The starting design was a nanobody directed at a DUF952 domain-containing protein from Cytophagales. All structures and binding effects described here were inferred by computation, and none was measured.

Target sequence: MIYHIVPSTYWATFEDKPAYFSETFEAETFIHCSLQEQVAGVLERYYVGVTGLVLLHIDESKLTSTLLYEPAPHNGELFPHIYGGINREAVVEVTPLS

Starting nanobody: QVQLVESGGALVQPGGSLRLSCAASGFTGEPLASRWYRQAPGKEREWVAGISSLLDTTSYEDSVEGRFTISRDDARNTVYLQMNSLKPEDTAVYYCTKKVLDLKRRQPNDYWGQGTQVTVSS

Backbone model:
Amino acid sequence: MIYHIVPSTYWATFEDKPAYFSETFEAETFIHCSLQEQVAGVLERYYVGVTGLVLLHIDESKLTSTLLYEPAPHNGELFPHIYGGINREAVVEVTPLS
Amino acid sequence: QVQLVESGGALVQPGGSLRLSCAASGFTGEPLASRWYRQAPGKEREWVAGISSLLDTTSYEDSVEGRFTISRDDARNTVYLQMNSLKPEDTAVYYCTKKVLDLKRRQPNDYWGQGTQVTVSS
């Protein structure tokens, strides 16, 4: 299971779309994801004081796009990156953060 | 061999137009994006325009939006930059880039061309 942090308002714009693309996908060519143990650190580094976030729970066995584990610039820790859209079948749960 | 070759750079008067071409050969894998960058003398390289392969969307740096158009011809493996209403501040070496996901090695790769000179001067 891997996870993606996204504003609920942005996630909602994909309600009837076959695949989700993050706000930074065009610039970066991949979607940032996290392992369960990495989520808290990502929230602390990048989302301090941000509300209205949801956590997408992603079953990697259902993904249609290539998943790579690549080092983060801040410490070299490997993070899951999805090189393409996240097909809706792979999103098995959505939970509020905060 | 993977190769990107830019062409179309020239000397042109202010208000003129040019079309740059970026021909790609030898690429294998999933194309992710093609982009144009430029570097003026004594300045850092800056992003100009991009086209996403998966979204088929285009994006532009603010100072060129409305004047420049990025496009692609998949049959010729070529990306274009149409530059209209050229200004002296557009003078730079223009580089095309291509990002490809290598499925065999499971890694992304960025490739750069050698650049083509655009000079806007009266």

Residues are numbered sequentially along each chain, not by an antibody scheme. All three binding loops (CDRs) met the target. In CDR1, L32 rested against target T29 and Y83, and R35 hydrogen-bonded to the backbone of target A27. CDR2 faced the short target helix spanning F25 to E28: L54 lay against target F25, L55 against target F21 and F25, and T57 and S59 hydrogen-bonded to target E26.

In CDR3, K99 lay along target T29 and hydrogen-bonded to it. Binder L101 contacted target T66 and Y83, and binder P108 also met Y83. Binder R106 reached a target strand, bonding to the backbone of L67 and leaning on L68.

## Trial 1: L103P

L103P, in CDR3, ranked far below the starting design, which served as the first baseline. The leucine had only grazed target T66, yet the variant could not be placed reliably on the target. So slight a contact does not explain the loss, but proline may have distorted the loop by restricting its backbone.

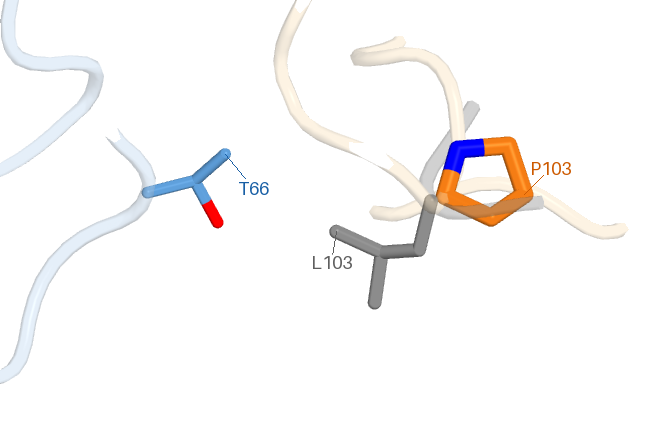
L103P near target T66, overlaid on the baseline pose, with the old side chain in gray, the new one in orange and the target residue in blue. Only one of the repeated predictions is pictured each time, with dashes for its possible hydrogen bonds; a bond that most other predictions lack is treated as absent in the text.

## Trial 2: R35T

The calculation strongly disfavored R35T. The CDR1 arginine had hydrogen-bonded to the backbone of target A27, and with threonine no dependable binding arrangement emerged. Threonine can also donate a hydrogen bond, but it was probably too short to span the gap.

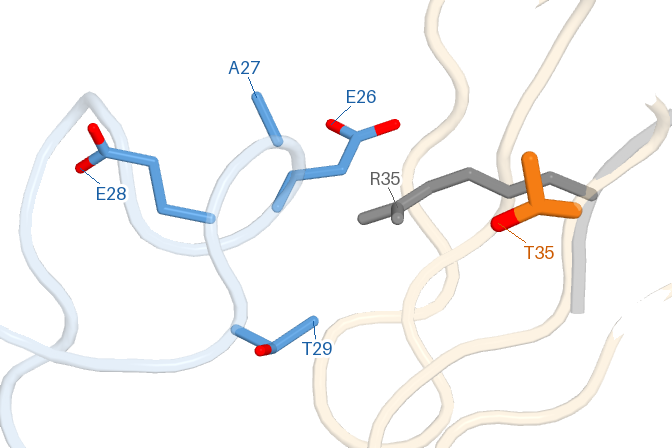
R35T with target E26, A27, E28 and T29.

## Trial 3: R35L

R35L came out far behind in the prediction, and its placement was uncertain. A leucine side chain cannot replace the bond to target A27. Together with R35T, this suggested that the position needed both reach and a hydrogen-bond donor.

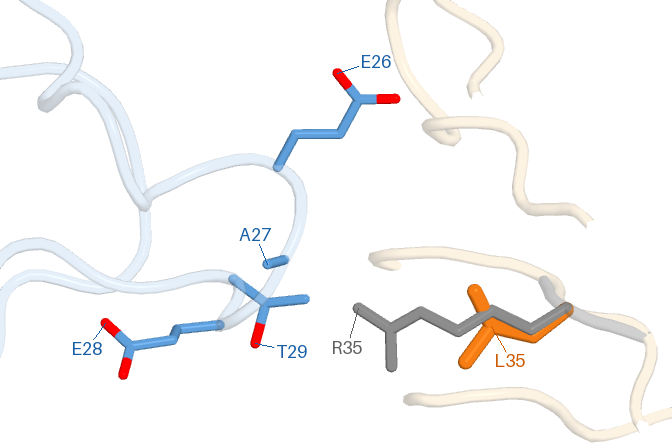
R35L overlaid on the baseline pose, with target E26, A27, E28 and T29.

## Trial 4: S52Y

S52Y was expected to reduce affinity sharply. The small CDR2 serine had sat just within reach of target E26, whereas the tyrosine variant yielded no trustworthy complex. An aromatic ring may have been too large for the space beside the target helix.

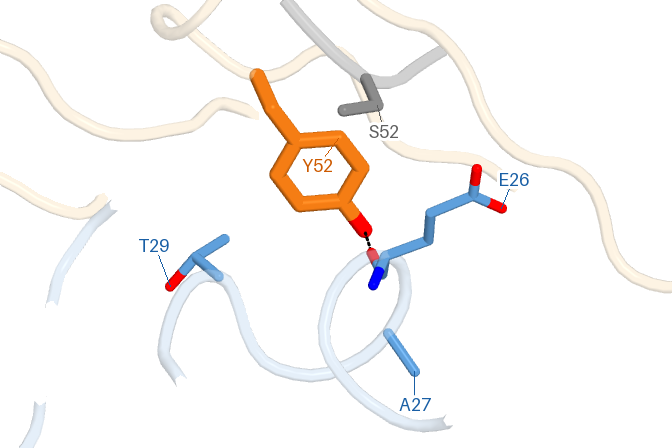
S52Y beside target E26, A27 and T29.

## Trial 5: L101W

L101W ranked much lower than the baseline. The CDR3 leucine had fitted against target T66 and Y83, and tryptophan left the binding mode unresolved. Both residues are hydrophobic, so size or shape was the likelier problem.

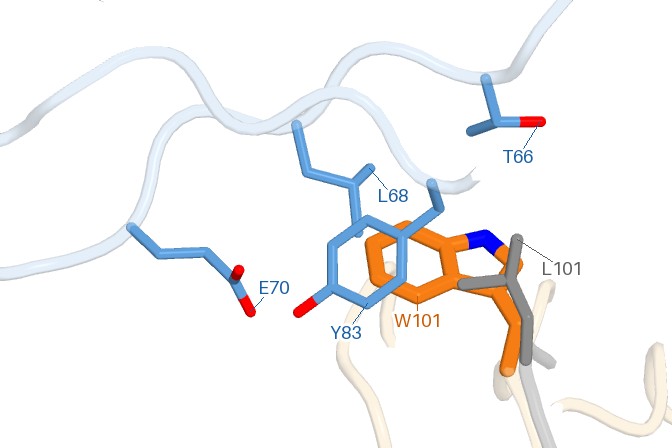
L101W overlaid on the baseline pose, with target T66, L68, E70 and Y83.

## Trial 6: L32I

L32I was predicted to be very harmful. The CDR1 leucine had bridged target T29 and Y83, but its isomer gave no well-defined complex. Isoleucine branches closer to the backbone, which may have spoiled that fit or altered the loop despite the unchanged volume.

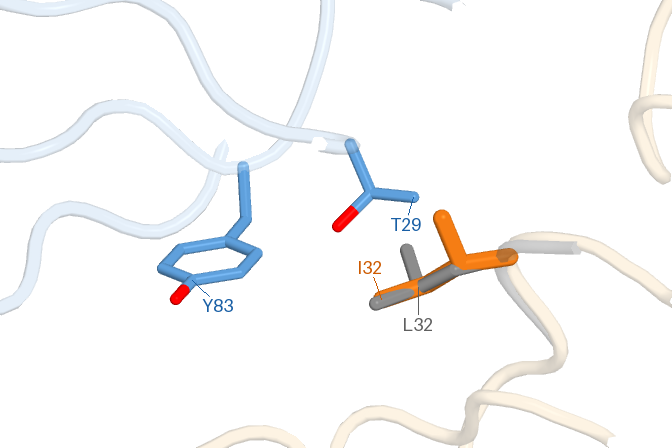
L32I overlaid on the baseline pose, with target T29 and Y83.

## Trial 7: G50M

G50M fell far behind in the prediction, leaving the starting design as the baseline. This CDR2 glycine had no consistent contact with the target, and the variant could not be positioned with confidence, so contacts offered no explanation. A methionine side chain might have crowded neighboring interface residues.

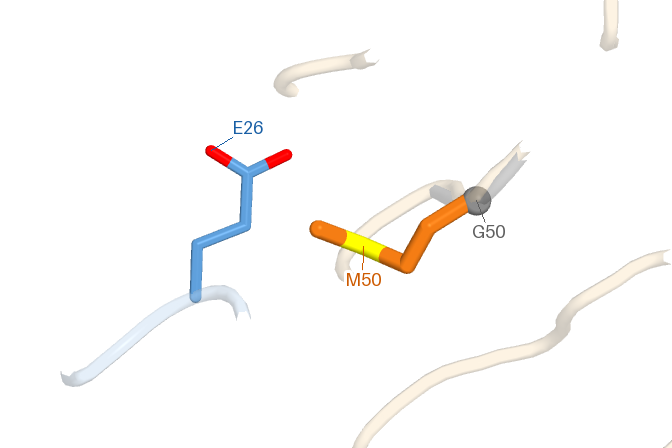
G50M overlaid on the baseline pose, with target E26.

## Trial 8: P108V

P108V ranked higher and became the new baseline. Valine rested on target Y83 as the CDR3 proline had, while binder K99 lost its hydrogen bond to target T29. These contacts did not account for the gain. Valine may have kept a nonpolar surface against the ring while freeing the loop from proline's constraint.

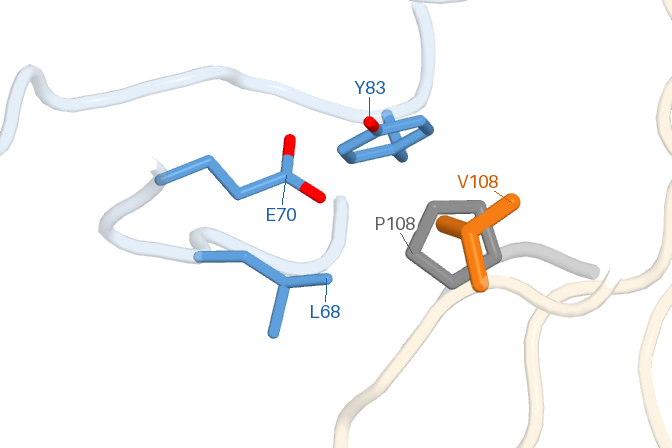
P108V with target L68, E70 and Y83.

## Trial 9: S52N

S52N was favored by the calculation and was carried forward with P108V. Where serine had only brushed target E26, asparagine lay against it and hydrogen-bonded to the backbone of target F25 and E26. Its somewhat longer amide side chain apparently reached main-chain groups that serine could not.

Binder K99 also changed, trading its packing against target T29 for a restored hydrogen bond to that residue and a new one to the backbone of target E28. This may have contributed to the gain.

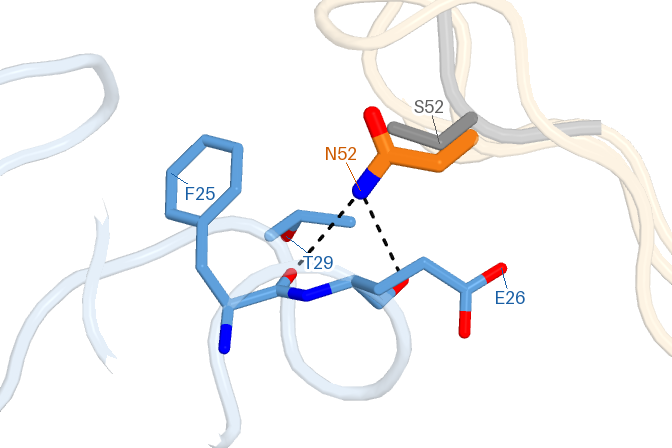
S52N beside target F25, E26 and T29.

## Trial 10: N52Y

N52Y ranked far lower than the updated baseline. It removed the amide that had bonded to the backbone of target F25 and E26, and no reliable complex was obtained. Since tyrosine had also fared badly in place of serine, bulk probably mattered in addition to the missing bonds.

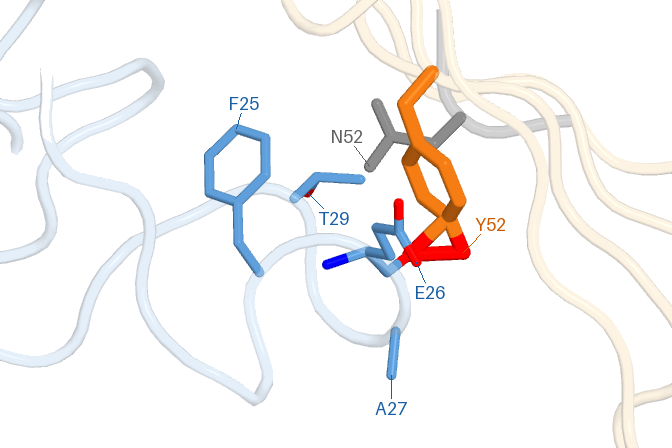
N52Y with target F25, E26, A27 and T29.

## Trial 11: R106W

For R106W, the prediction was a large reduction in affinity. The CDR3 arginine had bonded to the backbone of target L67 while lying against L68, and the variant had no settled position. Arginine's flexible stem and polar tip suit that double role along a strand, which a rigid indole ring presumably could not reproduce.

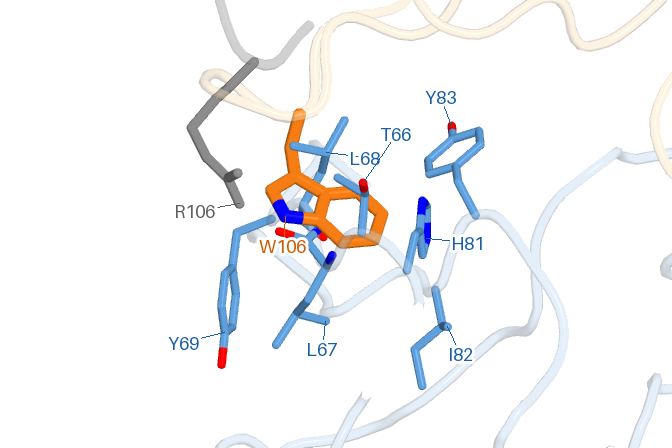
R106W overlaid on the baseline pose, with target T66, L67, L68, Y69, H81, I82 and Y83.

## Trial 12: N52I

N52I was strongly disfavored by the calculation. Isoleucine still touched target E26, but its side chain could not bond to the helix backbone. Binder L54 lost contact with target F25, and binder K99 gave up its hydrogen bonds to target E28 and T29, merely resting against T29 instead. A new bond from binder R35 to the backbone of target E26 evidently did not compensate.

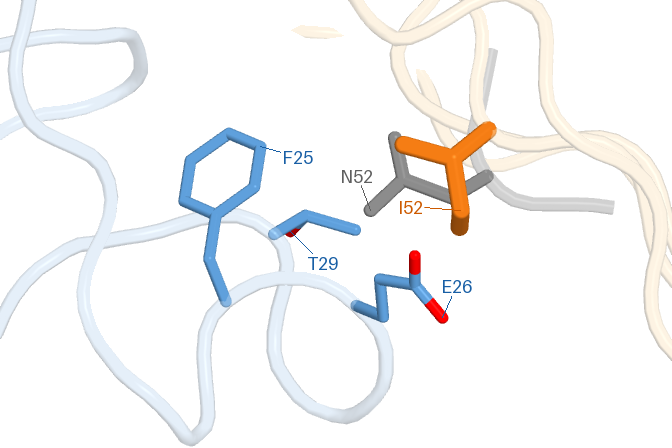
N52I beside target F25, E26 and T29.

## Trial 13: S59K

S59K was predicted to be harmless but no better, and it was not kept. This CDR2 serine, hydrogen-bonded to target E26 at the start, made only marginal contact with it in the current baseline. Lysine lay against E26 without forming a salt bridge, which may be why the opposite charge brought no advantage.

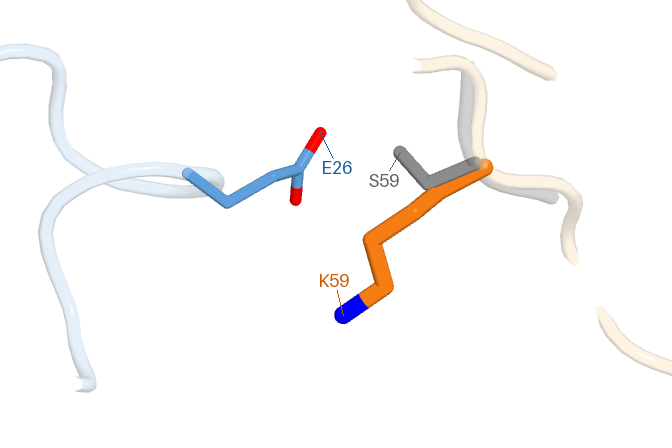
S59K next to target E26.

## Trial 14: N52V

N52V came out behind in the prediction, though less severely than N52I. Valine made nonpolar contact with target F25 and E26 in place of asparagine's bonds to their backbone, and binder K99 went from bonding with target T29 to resting on it. The smaller side chain may have been less disruptive than isoleucine, since binder L54 kept its contact with target F25 and K99 its bond to target E28.

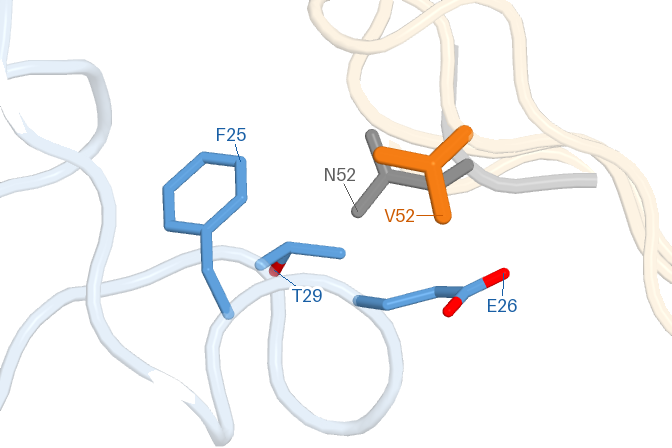
N52V beside target F25, E26 and T29.

## Trial 15: L54I

L54I was expected to enhance affinity and joined P108V+S52N in the baseline. The CDR2 leucine had contacted target F25, whereas isoleucine lay against both F21 and F25. Its branching probably matched this aromatic patch more closely. The same exchange had ranked far lower at binder position 32, so its value depended on the surroundings.

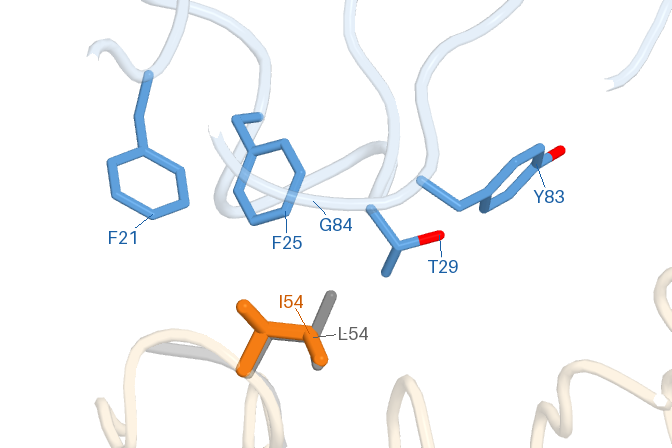
L54I with target F21, F25, T29, Y83 and G84.

## Trial 16: N52Y

N52Y, now tested with I54 present, again ranked far below the baseline. The asparagine that bonded to target F25 and E26 was gone, and the nanobody's placement was once more uncertain. Broader hydrophobic contact nearby did not make tyrosine tolerable.

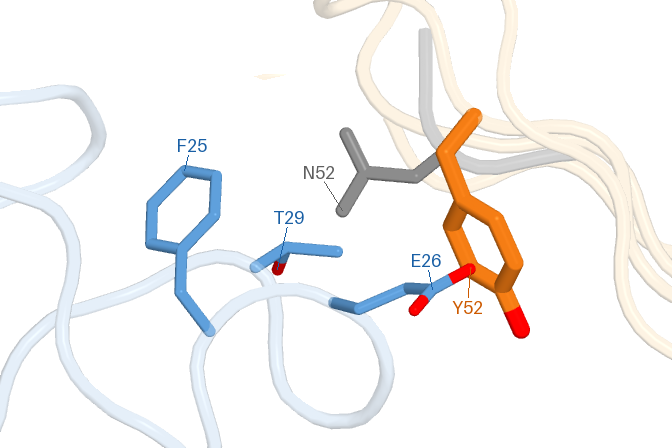
N52Y overlaid on the baseline pose, with target F25, E26 and T29.

## Trial 17: Q107R

Q107R ranked about level with the baseline and was not adopted. Glutamine and arginine both only skimmed target L68, suggesting that this CDR3 side chain contributed little, unlike its neighbor R106.

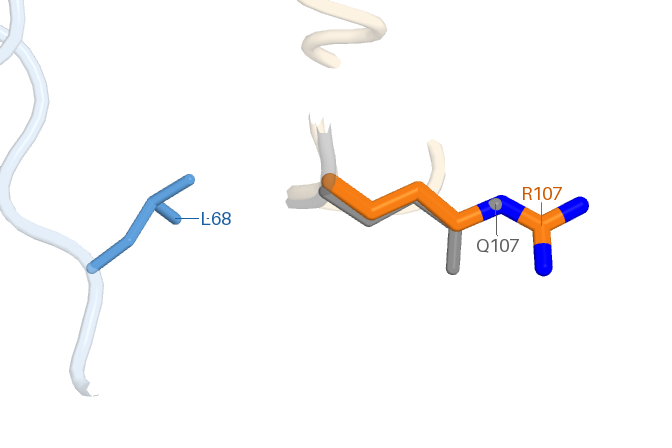
Q107R near target L68.

## The final design

The best design was P108V+S52N+L54I. It ranked far higher than the starting nanobody, and its interface was predicted with confidence.

Final nanobody: QVQLVESGGALVQPGGSLRLSCAASGFTGEPLASRWYRQAPGKEREWVAGINSILDTTSYEDSVEGRFTISRDDARNTVYLQMNSLKPEDTAVYYCTKKVLDLKRRQVNDYWGQGTQVTVSS

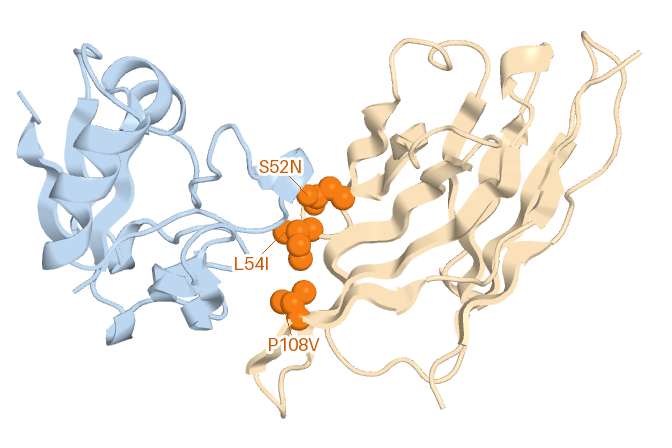
The whole final complex, with the target in pale blue, the binder in pale orange and the side chains changed by P108V+S52N+L54I as orange spheres.

## What the predictions favored

Around the target helix, the predictions favored polar side chains able to reach the backbone: binder N52 for target F25 and E26, R35 for target A27, and K99 for target E28. Binder K99 also bonded to target T29, and T57 to target E26. Along the strand, binder R106 combined a backbone bond to target L67 with packing against L68.

The nonpolar contacts called for aliphatic residues of particular shapes: binder I54 and L55 on target F21 and F25, L32 on target T29 and Y83, V108 on target Y83, and L101 on target T66. The roles of binder L55, T57 and K99 were inferred from contacts alone, as none was mutated.

The calculation disfavored large aromatics at binder positions 52, 101 and 106, branched nonpolar residues at 52, threonine or leucine at 35, isoleucine at 32, methionine at 50 and proline at 103. Added positive charge at 59 or 107 made little difference. Overall, the predictions favored hydrogen bonds to the target backbone, flanked by closely fitted aliphatic side chains, over extra bulk.